User: The target is the Peptidase C39-like domain-containing protein from Lachnospiraceae, and the binder is an 82-residue minibinder.
Target sequence: MASYGCGPTALAIAVASLTGQNITPADTAAWSYANGYYSPGRGSVHALIPRGAEGYGLKAEKLTPLTPDSFRMALSADKLLILLMGPGDFTDSGHFIVAYGYDDSGNILIADPASQERSSSAWPADTLITQLSRSARDGGPVWVLSKP
Starting design: ARRREEDEEEFEFLAAESSESGERARKLALRWLREFRKYAREYKKAKKNGSSKKEIREIRRKLIKAAAQYFYYFTAFADIKR

Modelled complex:
């Protein structure tokens, strides 16, 4: 049973990174709970990402196409990606992570709130793309977050 | 200041009902929360001062790692209490 879930943390990372606001995962978790976007043990609150981004003064857009080049292009433009992962290396069901850069080999740097090990490795973009949720709603499975 | 005090007060409330392993997780979570806040301030300052894109990107990466560490230990603490 998840306590806060990875969604509120992914949102907090994006808000703090893009705006410089002194915001924490606890703030976004409280906001998410109060607004009905957080449910313990469930990964079904996809609207948290676009609605939460809007609530904190950010823009959230669906990333299309889903390619390594589009990942790197967004990341080079000082934007962040929130990914909803499906079954694979990250989860058996659904899990939010943040992509925030890429290394010299073009592999994607991620922050996975649930795993120090997965966060310590850079991931091929194709591996991440292959494992994205196929049931994402509300603009997922990859949201591009930026300042308006 | 007020936000920090409120976070620590809420976190200490949760810890009052935790075990020894939960206490270790709480201590680590608080340590990483301070790191997250430190880098958030550095990020804001660098943006205001017009620092280079490379410098700003480096600070952001540290901020993101600190947030991920905070959440990791916060959820470990909360799960143990449960």
């Amino acid at each position: 049973m998840a306590s806060y879930g990875c969604g509120p943390t992914a949102l907090a990372i994006a808000v703090a990174s893009l705006t410089g606001q002194n915001i924490t995962p606890a703030d976004t978790a409280a906001w998410s709970y109060a607004n009905g976007y957080y449910s313990p043990g469930r990964g079904s609150v996809h609207a948290l990402i676009p609605r939460g981004a809007e609530g904190y003064g950010l823009k959230a857009e669906k990333l299309t196409p889903l390619t390594p080049d589009s990942f790197r292009m967004a990341l080079s433009a000082d934007k962040l990606l929130i990914l909803l992962m499906g079954p694979g290396d990250f989860t058996d069901s659904g899990h939010f992570i943040v992509a925030y850069g890429y290394d010299d080999s073009g592999n994607i740097l991620i922050a996975d709130p649930a795993s120090q090990e997965r966060s310590s490795s850079a991931w091929p973009a194709d591996t991440l793309i292959t494992q994205l949720s196929r049931s994402a709603r509300d603009g997922g499975p990859v949201w591009v977050l930026s300042k308006p | 200041a007020r936000r920090r005090e409120e976070d620590e007060e809420e976190f200490e409330f949760l810890a009052a009902e935790s075990s020894e392993s939960g206490e270790r997780a709480r201590k680590l979570a608080l340590r990483w929360l301070r790191e997250f806040r430190k880098y958030a301030r550095e990020y804001k300052k660098a943006k205001k001062n017009g620092s280079s894109k490379k410098e700003i990107r480096e600070i952001r990466r540290k901020l993101i790692k600190a947030a991920a560490q905070y959440f990791y230990y916060f959820t470990a603490f909360a799960d143990i209490k449960r």
How does the starting design sit?

Reply: Two binder helices carry the modelled interface. On helix 1, F36 lies against target residues A16, I23 and T24, while Y43 contacts S17 and hydrogen-bonds to its backbone. On helix 2, R61 rests on the target's Y100 and L109, F71 reaches G5, C6, T9 and P113, and Q69 and Y73 both hydrogen-bond to Q116. No laboratory measurements stand behind any of this: the structures and the binding outcomes are all computed.

User: Take binder F36 on helix 1, which sits on A16, I23 and T24. What does F36→M do?

Reply: Computed binding is essentially unchanged, so the starting design remains the running best. M36 keeps only a faint contact with I23, but neighboring R37 gains a hydrogen bond to the target's N22. That gain may offset the lost aromatic contact.

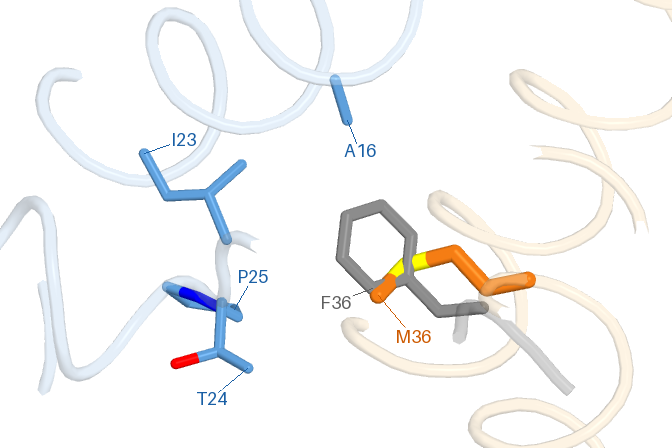
Close-up of F36→M, with the old side chain gray, the new one orange and target residues A16, I23, T24 and P25 blue. Here and below, any dashes link polar atoms that lie close in one sampled model; the text counts only contacts that most of the models share.

User: Near the start of helix 1, binder R3 lightly touches the target's N22 and D27. What about R3→Y?

Reply: The calculation sees no real difference, and the mutation is not carried forward. Y3 has no lasting contact with the target. The arginine's hold was slight to begin with, so there was probably little to lose.

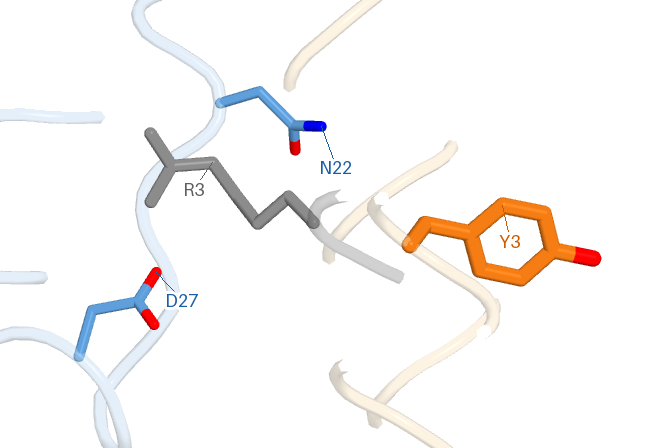
Close-up of R3→Y with target residues N22 and D27.

User: On helix 2, binder Q69 packs against Q116 and hydrogen-bonds to it. How does Q69→R fare?

Reply: Predicted affinity stays about level, and Q69 is kept. R69 makes only slight contact with Q116, so the hydrogen bond goes. The binder also shifts on the target, and F74 picks up contact with P25, which may compensate.

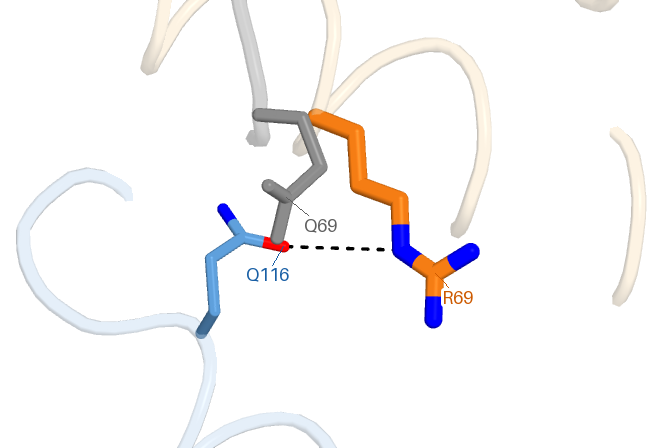
Close-up of Q69→R with target residue Q116.

User: Now a triple design on the same running best: F36→K + Y43→L + F71→V. Two aromatics on helix 1 and one on helix 2 are replaced.

Reply: It roughly ties with the running best in silico and is set aside. K36 hydrogen-bonds to N22, L43 loses S17, and V71 settles on I13 and P25. The binder shifts as well: R60 forms a salt bridge with the target's D78, while R61 loses Y100 and L109. Gains and losses may cancel, but the separate effects can't be read from this combination.

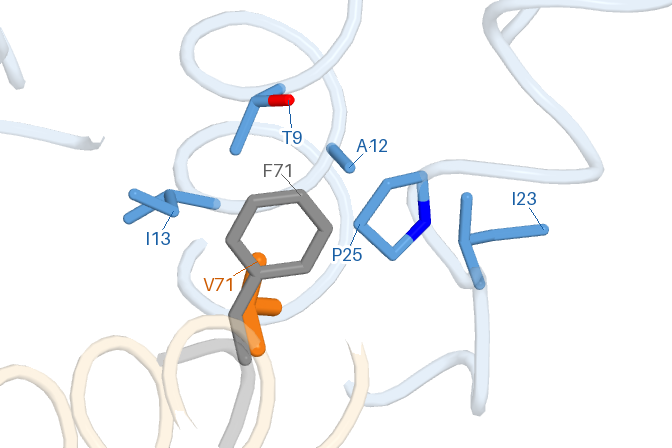
Close-up of F71→V, the old binder laid onto the new pose, with target residues T9, A12, I13, I23 and P25.

User: Binder K65 on helix 2 lightly touches Y100. Does K65→V matter?

Reply: Not noticeably: computed binding holds steady, and K65 stays. V65 touches Y100 just as lightly. Elsewhere, Y72 gains S115 and R61 loses L109, changes that don't add up to a clear effect.

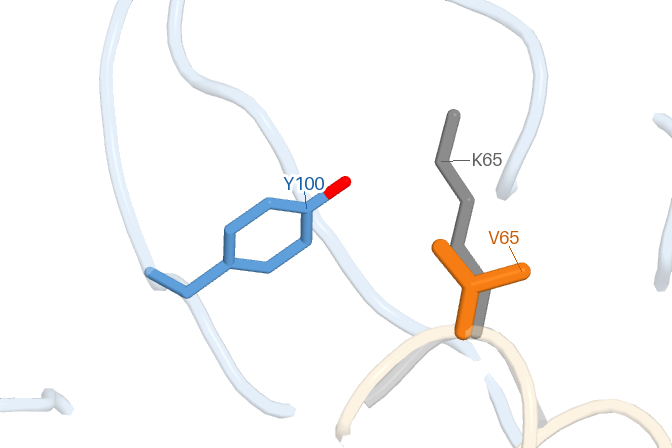
Close-up of K65→V with target residue Y100.

User: Next is Y43→L + K53→R + R61→Y. Y43 holds S17, K53 has no steady target contact, and R61 lies on Y100 and L109.

Reply: This design is predicted to bind far more tightly and becomes the running best. Y61 keeps Y100 and L109, adds G101, and hydrogen-bonds to the backbone of Y102. R53 hydrogen-bonds to the backbone of S76, and R60 now forms a salt bridge with D78. L43 gives up S17. An aromatic, polar side chain plausibly suits the Y100 strand, but the three mutations come together, so none can claim the gain.

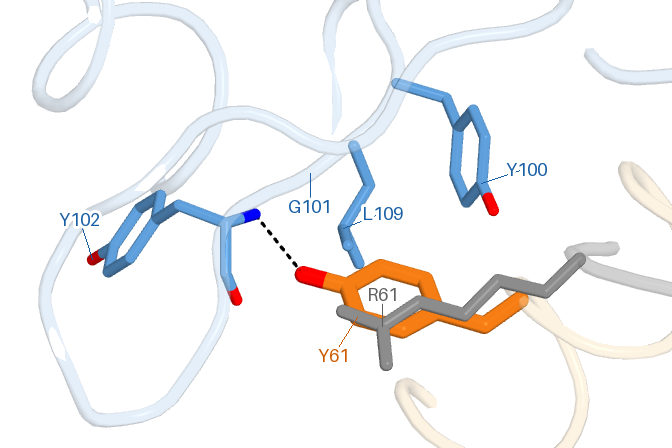
Close-up of R61→Y with target residues Y100, G101, Y102 and L109.

User: On that background, what does R57→D + Y61→M + D79→G do? R57 brushes S76, and D79 brushes M1, A2 and S3.

Reply: The calculation strongly disfavors it, and the running best stands. M61 retains Y100 but loses G101, L109 and the hydrogen bond to Y102's backbone. D57 and G79 have no steady target contact, and the binder shifts. Methionine can't replace tyrosine's polar group, which may contribute, though the mutations aren't separated.

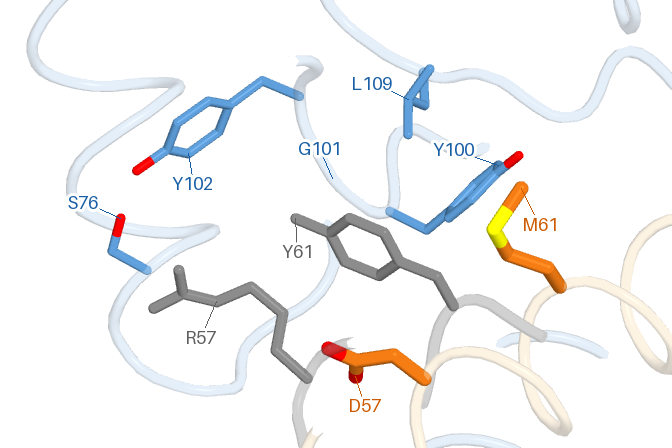
Close-up of Y61→M and R57→D with target residues S76, Y100, G101, Y102 and L109.

User: Binder Y72 on helix 2 packs on A114 and Q116. What if it is cut back, Y72→A?

Reply: Predicted affinity decreases, so Y72 stays. A72 still meets Q116 but no longer reaches A114. The likely reason is size: alanine covers less of this loop.

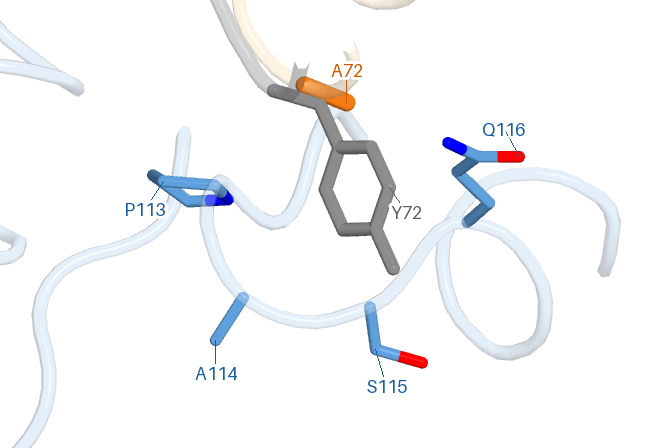
Close-up of Y72→A with target residues P113, A114, S115 and Q116.

User: And a gentler change there, alongside two others: R60→S + Y72→F + D79→Q?

Reply: This one underperforms in silico and is dropped. F72 keeps both A114 and Q116, whereas S60 loses the hydrogen bond and salt bridge that R60 made with D78. Q79 has no steady contact. Losing the positive charge opposite D78 is a plausible cause, but the combination leaves it unproven.

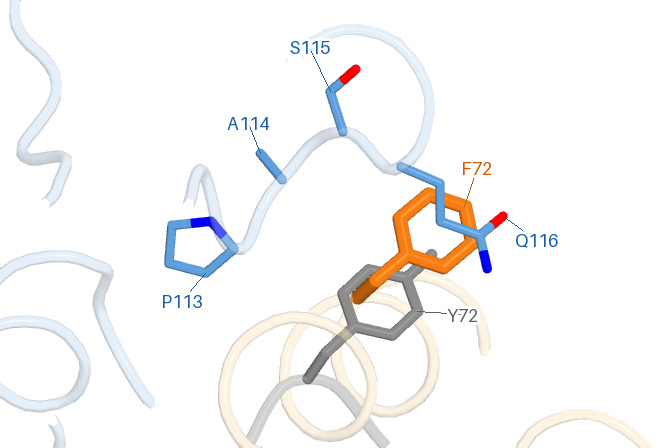
Close-up of Y72→F with target residues P113, A114, S115 and Q116.

User: D79→M on its own, then, near the end of helix 2?

Reply: It makes no meaningful difference to computed binding, and D79 remains. The aspartate only grazes M1, A2 and S3, and M79 settles on nothing. With so light a contact at stake, a neutral result is unsurprising.

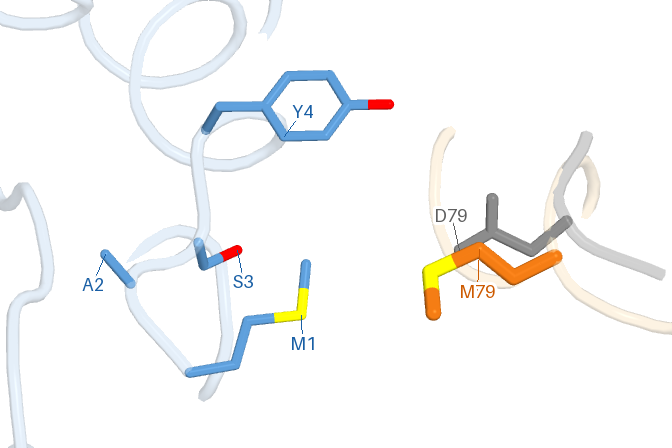
Close-up of D79→M with target residues M1, A2, S3 and Y4.

User: In the running best, binder F71 packs on A12, I13 and P25. How does F71→V do alone?

Reply: It is predicted to bind more weakly, and F71 is retained. V71 still touches I13 and P25 and gains T9, but loses A12, while neighboring Y70 loses P25. Valine is smaller and probably fills this greasy patch less well.

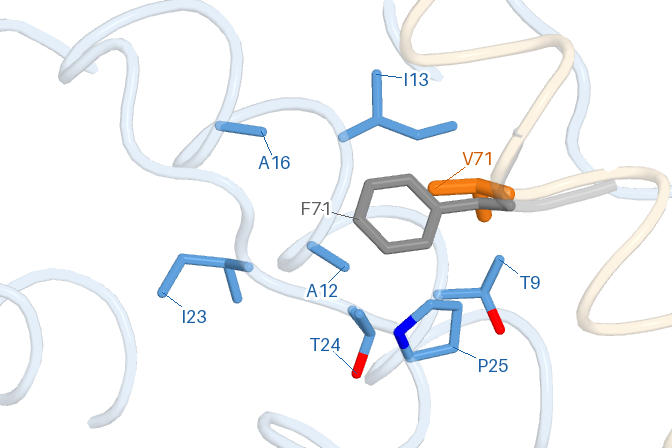
Close-up of F71→V with target residues T9, A12, I13, A16, I23, T24 and P25.

User: R60→K keeps the positive charge facing D78. Is that enough?

Reply: Apparently not: computed binding goes down, and R60 stays. The arginine has both a salt bridge with D78 and a hydrogen bond to its backbone, while K60 only grazes D78 and S17. Charge alone seems insufficient here.

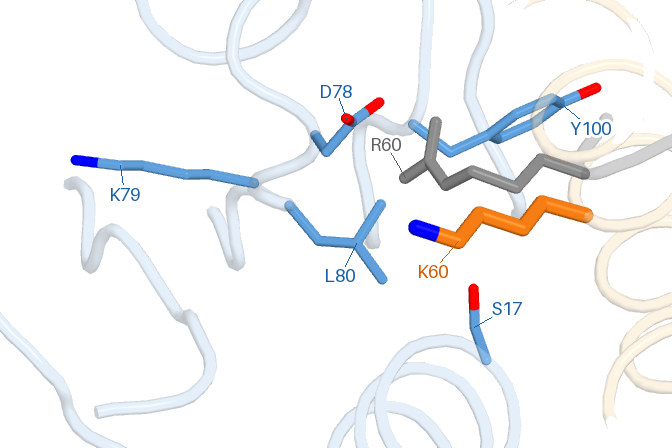
Close-up of R60→K with target residues S17, D78, K79, L80 and Y100.

User: Binder Y73 hydrogen-bonds to Q116. What about an acid there, Y73→D?

Reply: The calculation disfavors it, so it goes no further. D73 makes no steady target contact, and the hydrogen bond to Q116 disappears. K65 also loses Y100. The shorter side chain probably can't do the tyrosine's job.

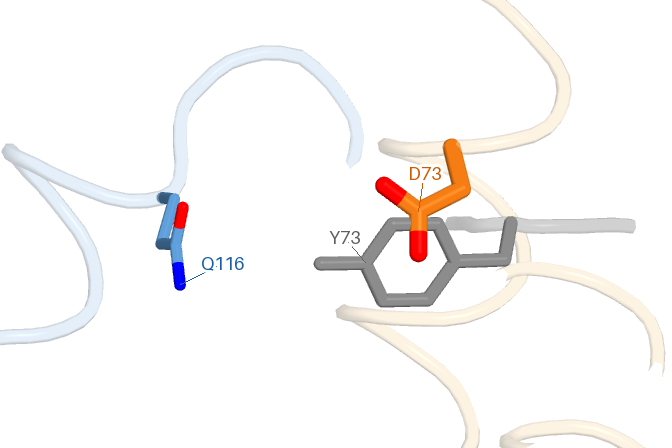
Close-up of Y73→D with target residue Q116.

User: Try Y70→W + D79→K + R82→Q. Y70 sits on P25, while D79 and R82 make only light contacts at the binder's end.

Reply: Computed binding goes up, and this design becomes the running best. W70 trades P25 for N22 and T24, F74 gains T24, and T75 gains P25. K79 and Q82 each merely graze S3. The larger aromatic at 70 may help, but it isn't tested apart from the other two.

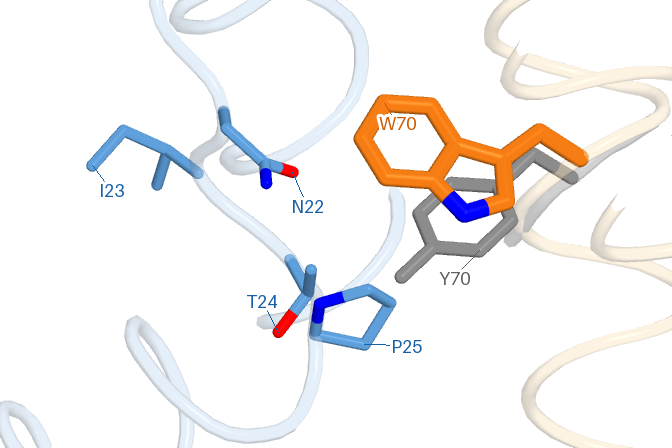
Close-up of Y70→W with target residues N22, I23, T24 and P25.

User: From there, F13→A + E42→Q + F71→T? F13 and E42 have no steady target contact, while F71 now packs on A12, I13, A16, T24 and P25.

Reply: It is predicted to bind far more weakly and is rejected. T71 keeps P25 and picks up T9 but loses the rest, W70 loses N22, and Y61 loses its hydrogen bond to Y102's backbone. A small, partly polar side chain likely fits this greasy patch poorly, though the other mutations could also contribute.

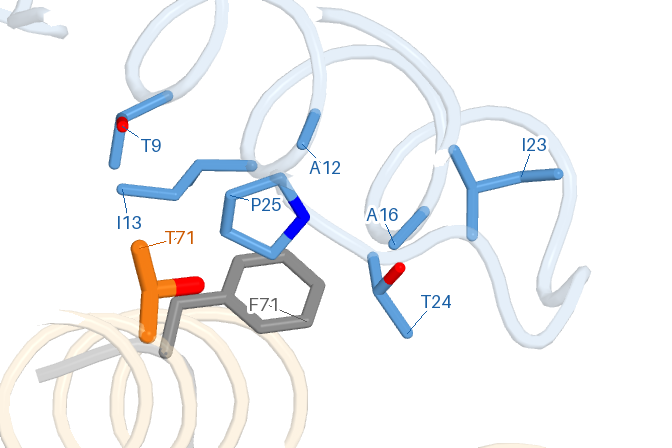
Close-up of F71→T with target residues T9, A12, I13, A16, I23, T24 and P25.

User: Binder A40, on helix 1, has no steady target contact. What does A40→L do?

Reply: It outperforms the running best in silico and replaces it. L40 now packs on G20, a contact F36 gives up, and T75 gains A2. As the only mutation, it accounts for the gain, probably because the larger greasy side chain reaches a surface that alanine leaves uncovered.

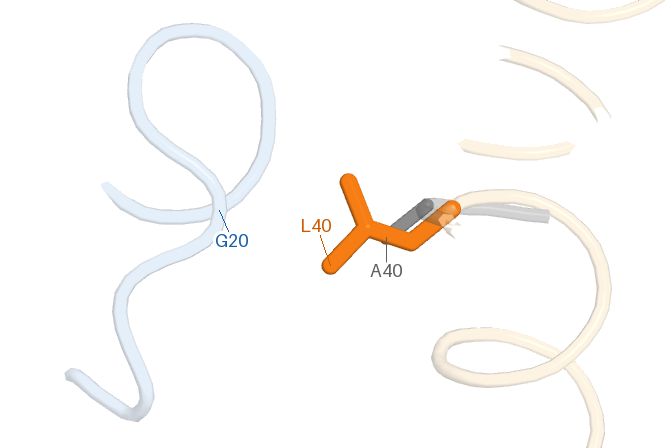
Close-up of A40→L with target residue G20.

User: Which design ends up best overall?

Reply: The one with A40→L, which also carries Y43→L, K53→R, R61→Y, Y70→W, D79→K and R82→Q. It is predicted to bind far more tightly than the starting design, and its modelled interface is confident.
Final design: ARRREEDEEEFEFLAAESSESGERARKLALRWLREFRKYLRELKKAKKNGSSRKEIREIRYKLIKAAAQWFYYFTAFAKIKQ

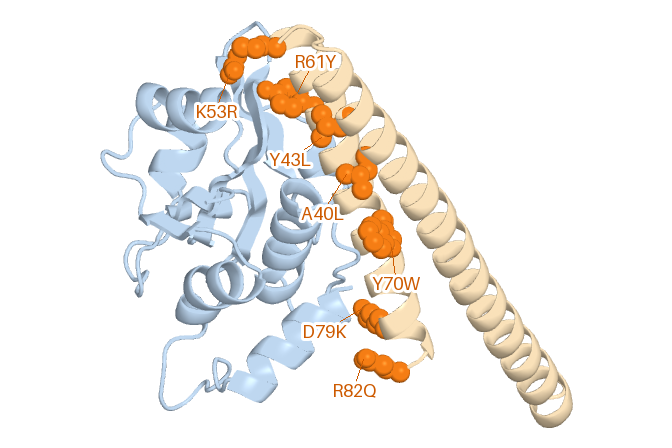
The whole final complex, target pale blue and binder pale orange, with side chains that differ from the start as orange spheres.

User: So what does this target want from a binder?

Reply: The predictions favor a helix 2 rich in aromatics, with one well-placed arginine. Position 71 wants phenylalanine over A12, I13, A16, T24 and P25: valine alone is worse in the improved background, though it passes unnoticed in the early triple design. Position 60 wants arginine for D78, since even lysine falls short. Y73 should stay to hydrogen-bond with Q116, and Y72 should not shrink to alanine.

Two preferences are less certain because their mutations came in groups: tyrosine at 61, against Y100, G101, L109 and the backbone of Y102, and tryptophan at 70, near N22 and T24. On helix 1, leucine at 40 is favored on its own, covering G20.

Other positions look tolerant. Single changes at 3, 36, 65, 69 and 79 leave computed binding about level, although those at 3, 36, 65 and 69 were tried only on the starting design. What to avoid is trimming the aromatics at 71 and 72, putting an acid at 73, or giving up the arginine facing D78.